The target is a bacterial protein containing a 2Fe-2S ferredoxin-type domain. Its site comprises strand, loop and short helical segments that present both nonpolar and polar side chains to an 83-residue minibinder.

Target sequence: MELAKKWIKVTVNGEPRELLIKPNITLLDLLRNHLGLTGAKMACISNSCGACTVILDGMAVKSCSVLAVQAEGSEVLTVEGLAEGDKLHPLQQAFIDHAAFQCGFCTPGKLMSAKALLDENPQPTEEELRRDMEGNLCRCTGYKKYIEAIMDVAQHPAKYSAKEG

Starting binder sequence: PSVFDFDPRKVSGFEGPMRIIMAAVLAKLVEGDPAKAARVMRHAMRQIARMPESRERRELRRRARKDARRFGFMDLFNEVLGQ

The two are predicted to dock like this:
Amino acid sequence: MELAKKWIKVTVNGEPRELLIKPNITLLDLLRNHLGLTGAKMACISNSCGACTVILDGMAVKSCSVLAVQAEGSEVLTVEGLAEGDKLHPLQQAFIDHAAFQCGFCTPGKLMSAKALLDENPQPTEEELRRDMEGNLCRCTGYKKYIEAIMDVAQHPAKYSAKEG
Amino acid sequence: PSVFDFDPRKVSGFEGPMRIIMAAVLAKLVEGDPAKAARVMRHAMRQIARMPESRERRELRRRARKDARRFGFMDLFNEVLGQ
């Protein structure tokens, strides 16, 4: 026990968690290996698409760039928590409707980035959206379908309303 | 797994400081080297200070303050990112 372990309290997908962890564990490692939440992925070599992206206190972050101890007292949302019960989040439905759902590896990160963006800027311009999503765009399908899906949610909130659930 | 295996041009102004802050915290908590931790943390805070005003800059400043309070860098925070 060379490293002093630390107790942390973190809320993940709405559930309070208390964990005793080593100070060198990333948030990604905490999510995947201590909590079994494997939707966030290690970034692949051929695709710098932000596959590890989660929402930390309302901001999209790459979970491999945050230590678990830095998440103390924070709220974390992963793709597993995006749906509300049986009802898909509007972004999940729009990704399906626009066939923006190509690679299962990078899609969770894109959904998280899009949610954080729309929560902060509910009616982005297409230029703002392209700029803000640049770190999560992948070469698998190009970004046109992802951009179209996100714009559709922003422009037609009644079509994708999750509040009726 | 290599945390440095990424394209620098794809690391926005947000990701660079996040990784440097993480390194500063590791230097303090794991390496036990407070001088290195302060130097690395100052570098991250200076990068944040040079960012144009944005949601990213505001969030990075907020997170730097939270880490500074928790891990003992508040004098540095006030010096570099203070109002």

Initially, binder helix 1 runs from target Met59 and Val61 past Leu67 to Pro23 and Asn24, while helix 3 faces target Leu56, Asp57, Glu120 and the stretch from Val69 to Ser74. All structures and effects described here are computed, and none has been confirmed by experiment. Each trial mutates the incumbent, the best design so far, and is compared with it.

## Trial 1: position 18

For p.Met18Glu, the predicted change in binding is a large decrease. Binder Met18, in helix 1, rests against target Val61, whereas the variant cannot be placed reliably on the target. A likely reason is that a carboxylate beside valine gives up water without receiving a polar partner in return. Met18 is retained.

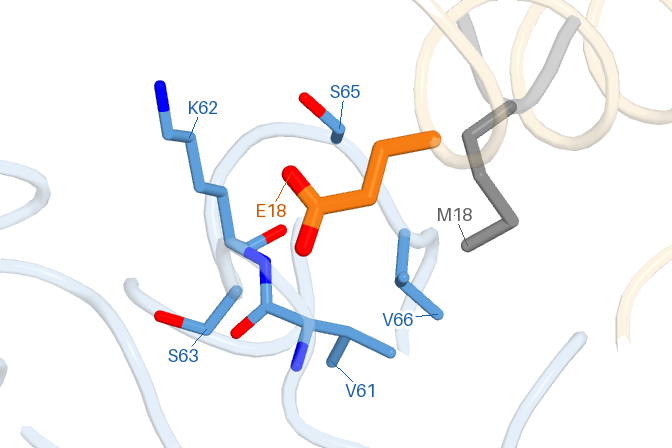
Binder p.Met18Glu overlaid on the incumbent's pose, with the old side chain gray, the new one orange, and target residues including Val61, Lys62 and Val66 blue. In every panel, a dashed line is a polar contact in that particular model; some don't hold up in repeat predictions, and the text doesn't count them.

## Trial 2: position 67

With p.Asp67Tyr, modelled binding to the target gets worse. Binder Asp67, in helix 3, lies against target Gln70 and hydrogen-bonds to it. The tyrosine instead bonds to target Asp57 and touches Met59, with the binder docked differently. The ring may be too bulky for the original arrangement, and its new contacts apparently do not compensate. Asp67 stays.

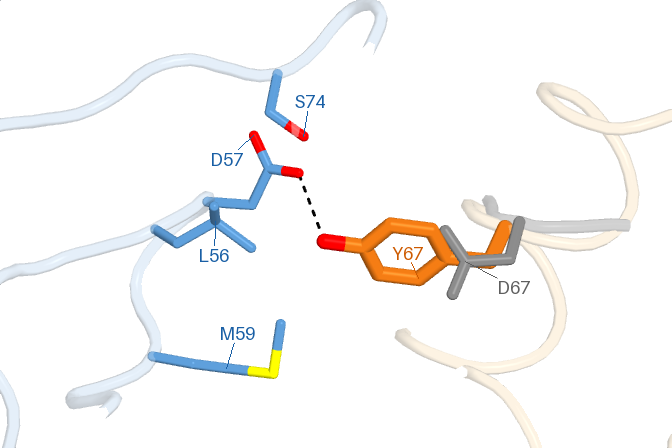
Binder p.Asp67Tyr in the variant's pose, with target Leu56, Asp57, Met59 and Ser74.

## Trial 3: position 30

The mutation p.Val30Gln pushes predicted binding sharply downward. Binder Val30, in helix 1, fits against target Leu3, Pro23 and Asn24; with glutamine, no dependable binding mode emerges. This partly nonpolar patch probably suits a compact, branched hydrocarbon better than a longer, flexible amide. The incumbent is unchanged.

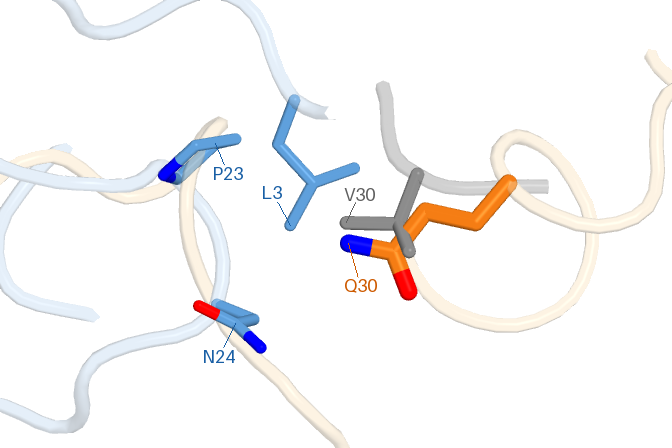
Binder p.Val30Gln overlaid on the incumbent's pose, with target Leu3, Pro23 and Asn24.

## Trial 4: positions 55 and 63

The computed affinity of p.Arg55His + p.Arg63Ala shows a steep decline from the incumbent. In binder helix 3, Arg55 forms a salt bridge with target Glu120, and Arg63 leans on target Leu56. The double variant has no trustworthy placement. Removing two long, positive side chains plausibly costs both reach and charge pairing, but the shares of the two mutations cannot be separated. Both arginines remain.

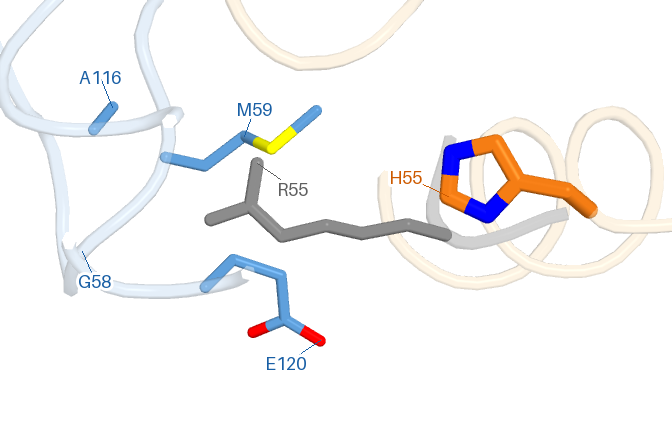
Binder p.Arg55His overlaid on the incumbent's pose, with target Gly58, Met59, Ala116 and Glu120.

## Trial 5: position 1

The binder is altered by p.Pro1Gln, and its predicted grip on the target tightens. Neither proline nor glutamine makes a lasting target contact from this position in the N-terminal loop, so the contacts do not explain the gain. The variant becomes the incumbent, carrying Gln1 forward.

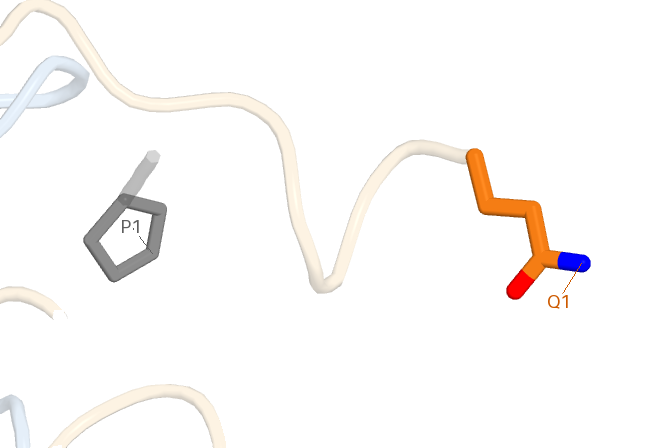
Binder p.Pro1Gln in the variant's pose, with no target residue near enough to be drawn.

## Trial 6: position 11

For p.Val11Gln, the predicted change in binding is essentially none. Binder Val11 sits in a loop with no consistent target partner, and the longer glutamine only grazes target Asn47. So marginal a contact presumably adds little, even between two amides capable of hydrogen bonding. Val11 is kept.

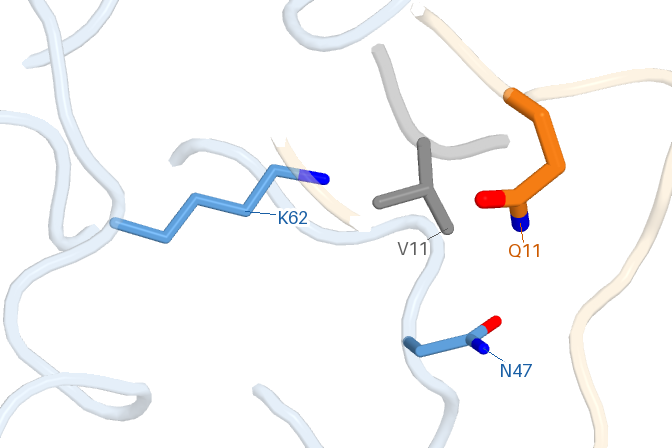
Binder p.Val11Gln with target Asn47 and Lys62.

## Trial 7: position 62

With p.Arg62His, modelled binding stays about where it was. In the incumbent, Arg62 of helix 3 forms a salt bridge with target Asp57. Histidine holds no regular contact, and binder Leu29 also loses touch with target Pro23. The bridge seems dispensable, perhaps because attraction in a surface ion pair often only just repays the cost of displacing water. The mutation is not adopted.

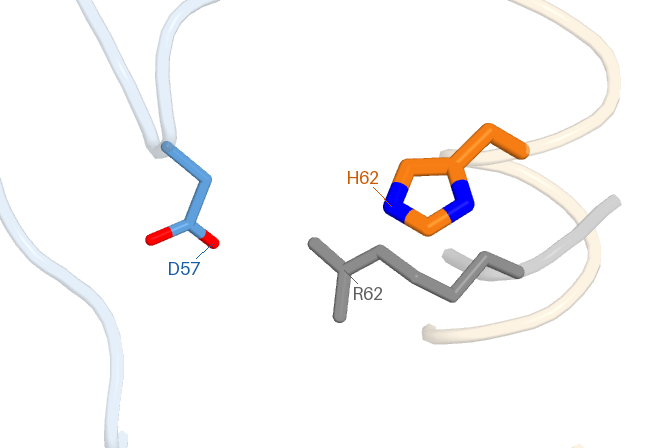
Binder p.Arg62His with target Asp57.

## Trial 8: position 70

The mutation p.Arg70Glu drives predicted binding far downward. Binder Arg70, in helix 3, lies along target Glu72 and pairs with its charge, while the variant's position on the target is uncertain. Glutamate would set one negative charge against another, making repulsion a reasonable explanation. Reversing a charge may thus cost much more than simply losing a bridge, as at position 62. Arg70 stays.

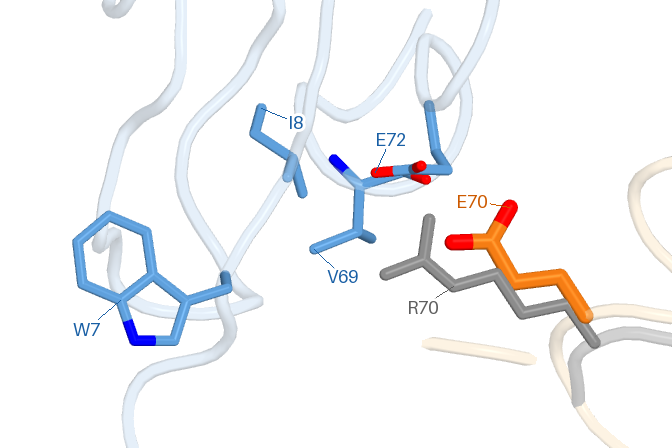
Binder p.Arg70Glu overlaid on the incumbent's pose, with target Trp7, Ile8, Val69 and Glu72.

## Trial 9: position 14

The computed affinity of p.Phe14Met falls far below that of the incumbent. Binder Phe14, in helix 1, covers target strand residues Met59 and Val61. Methionine merely brushes Met59, and the binder shifts. Nonpolar character alone appears insufficient here: a flat, rigid ring probably supplies a surface that a flexible chain cannot. Phe14 is retained.

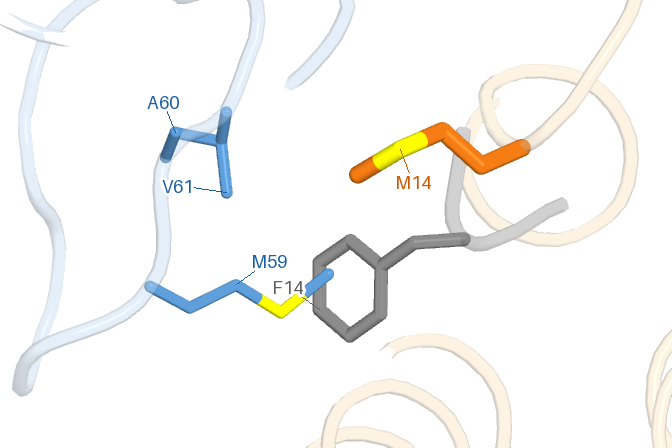
Binder p.Phe14Met with target Met59, Ala60 and Val61.

## Trial 10: positions 26 and 56

The binder is altered by p.Leu26Tyr + p.Glu56Lys, and its modelled grip is tightened. In helix 1, Tyr26 meets the same target residues as the leucine, Asn24 and Leu67. In helix 3, Glu56 skims target Met59, whereas Lys56 has no persistent partner. Binder Arg55 also loses a hydrogen bond to the backbone of target Gly58.

Tyrosine may suit the mixed amide and hydrocarbon surface, or lysine may improve the charge balance near acidic target residues, but neither mutation is tested alone. Both pass into the new incumbent.

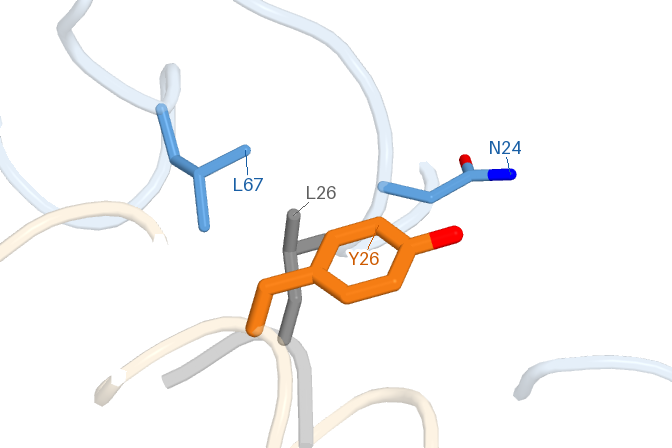
Binder p.Leu26Tyr with target Asn24 and Leu67.

## Trial 11: position 56

For p.Lys56Met, the predicted change in binding is negligible. Methionine lightly touches target Met59, where lysine has no stable contact. Elsewhere, binder Lys66 gains a hydrogen bond to the backbone of target Gly73, and binder Met18 loses its contact with target Val61. The similar result without a positive charge suggests that position 56 is peripheral. Lys56 remains.

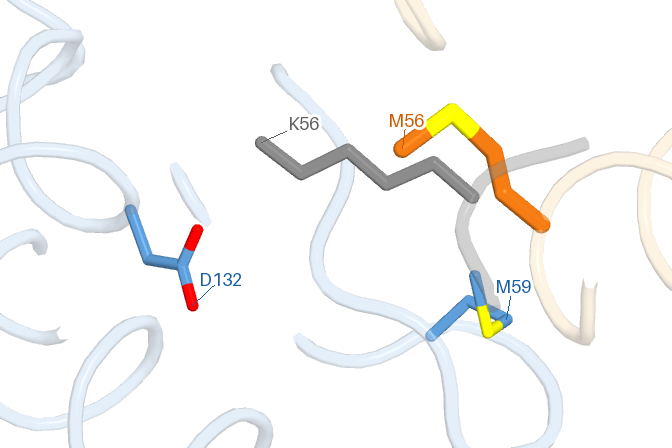
Binder p.Lys56Met with target Met59 and Asp132.

## Trial 12: position 59

With p.Glu59Tyr, modelled binding to the target gets better. Binder Glu59, in helix 3, contacts target Met59. Tyrosine keeps that partner, extends to target Asp57 and Val61, and hydrogen-bonds to the backbone of target Leu56. The gain plausibly comes from a ring that covers nonpolar surface while offering a hydroxyl, along with the removal of a negative charge near Asp57.

Other contacts adjust. Binder Arg55 reaches target Met59, binder Arg63 bonds to target Ser74, and binder Lys66 trades its salt bridge with target Asp57 for a bond to the backbone of target Glu72. Binder Phe71 parts from target Gln70. This variant becomes the incumbent.

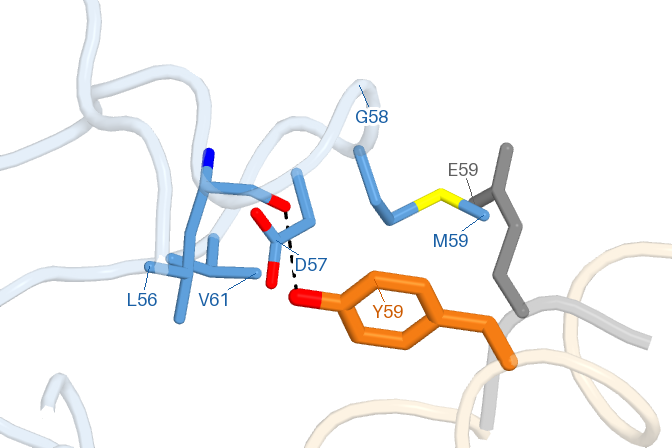
Binder p.Glu59Tyr with target Leu56, Asp57, Gly58, Met59 and Val61.

## Trial 13: position 4

The mutation p.Phe4Asp moves predicted binding in neither direction to any real degree. Binder Phe4, in the N-terminal loop, makes only glancing contact with target Leu67, and aspartate does not maintain it. Unlike Phe14, this ring apparently covers too little of the target to matter. The incumbent stands.

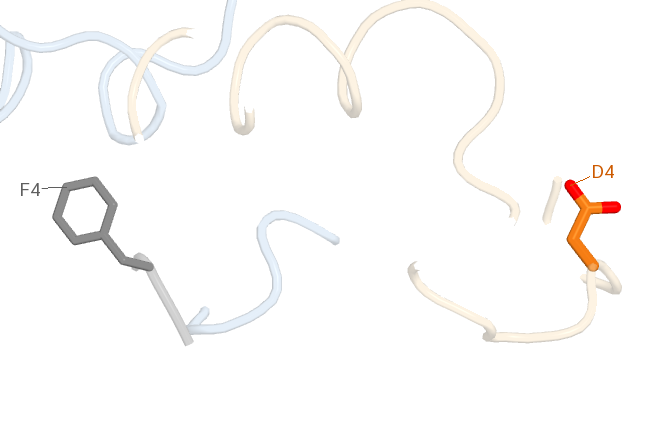
Binder p.Phe4Asp in the variant's pose, with no target residue near enough to be drawn.

## Trial 14: position 62

The computed affinity of p.Arg62Asn shows no appreciable departure from the incumbent. Binder Arg62 now lacks a regular target partner, as does its replacement. Binder Lys66 regains its salt bridge with target Asp57 while losing hydrogen bonds to target Glu72 and Ser74, and binder Arg70 moves its hydrogen bond from the backbone of target Val69 to that of Glu72. These polar arrangements seem roughly interchangeable. Arg62 is kept.

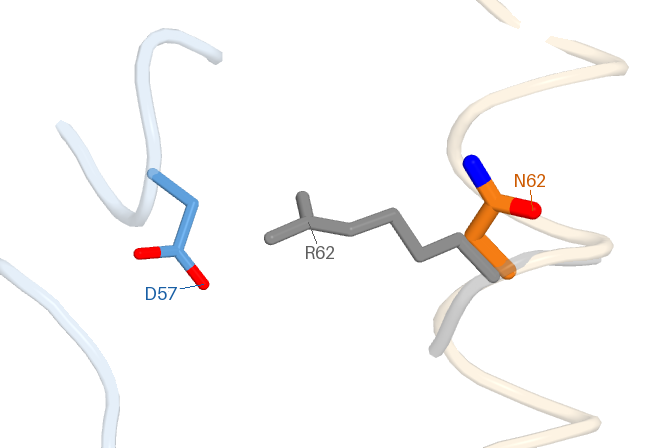
Binder p.Arg62Asn with target Asp57.

## Trial 15: positions 66 and 67

The binder is altered by p.Lys66Tyr + p.Asp67Asn, and its expected grip stays much as it was. In helix 3, Lys66 hydrogen-bonds to target Ser74 and the Glu72 backbone; Tyr66 bonds to the backbone of target Gln70 and Glu72 and rests on Gln70. Binder Asn67, close to aspartate in shape, preserves its contacts with Gln70. Meanwhile, binder Arg63 loses its hold on target Leu56, Asp57 and Ser74. Gains and losses may cancel, and neither mutation is carried forward.

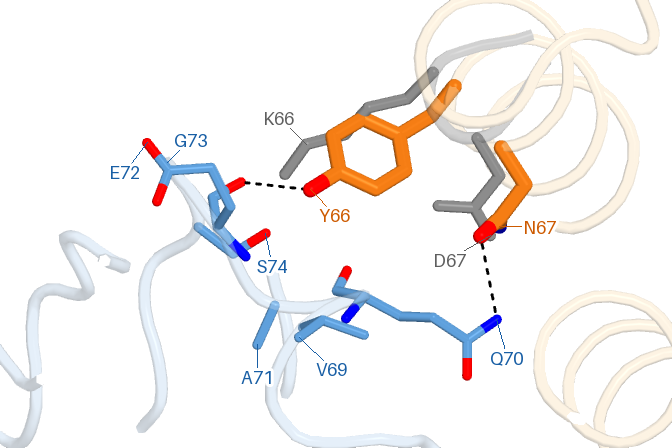
Binder p.Lys66Tyr + p.Asp67Asn with the target segment from Val69 to Ser74.

## Trial 16: position 63

For p.Arg63Asp, the predicted change in binding is a large decrease. Binder Arg63, in helix 3, lies against target Leu56, forms a salt bridge with Asp57, and hydrogen-bonds to Ser74 and the Gln70 backbone. Aspartate instead pairs with target Lys62 in a different binding mode. It is probably too short to span the original partners and is likely repelled by Asp57. The incumbent keeps Arg63.

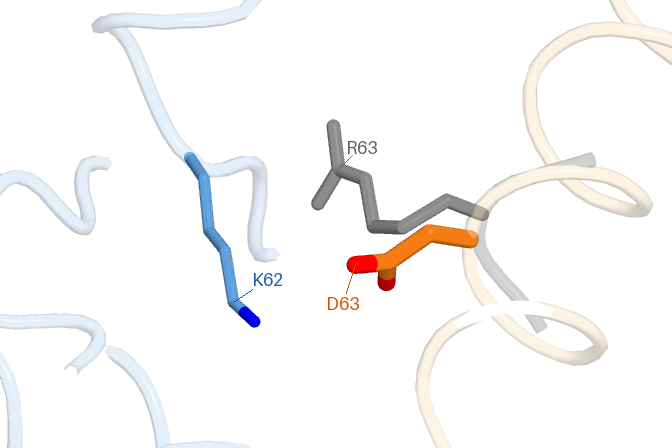
Binder p.Arg63Asp in the variant's pose, with target Lys62.

## Final design and site preferences

The best design is that of trial 12, carrying p.Pro1Gln + p.Leu26Tyr + p.Glu56Lys + p.Glu59Tyr. Its predicted binding is far better than that of the starting design, and its interface is modelled with confidence.

Final binder sequence: QSVFDFDPRKVSGFEGPMRIIMAAVYAKLVEGDPAKAARVMRHAMRQIARMPESRKRRYLRRRARKDARRFGFMDLFNEVLGQ

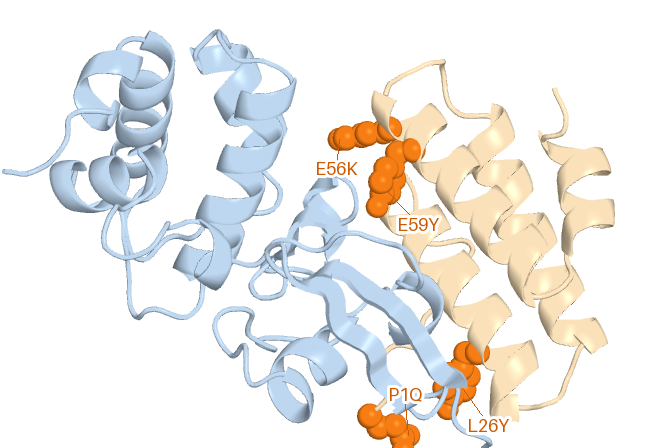
The whole final complex, with the target pale blue, the binder pale orange, and side chains that differ from the start as orange spheres.

On binder helix 1, the predictions favor a well-fitted, largely nonpolar face: an aromatic ring at 14 over target Met59 and Val61, methionine rather than an acid at 18, and compact valine at 30 against target Leu3 and Pro23. Tyrosine at 26 is favored in combination with lysine at 56. Binder Met22 and Val25 complete this face around target Leu67 but are untested.

On helix 3, they favor tyrosine at 59, combining nonpolar contact with a hydrogen bond to the target backbone, and arginines at 63 and 70 opposite target Asp57 and Glu72. A small polar side chain suits 67, facing target Gln70. Binder Arg55 pairs with target Glu120, although its own contribution is unresolved. Binder positions 4, 11, 56 and 62 tolerate the single substitutions tried, and glutamine at 1 is preferred for no evident structural reason.

The predictions argue against acidic residues at binder positions 18, 63 and 70, a flexible chain in place of the ring at 14, a long polar residue at 30, a bulky ring at 67, and removing the arginines at 55 and 63 together.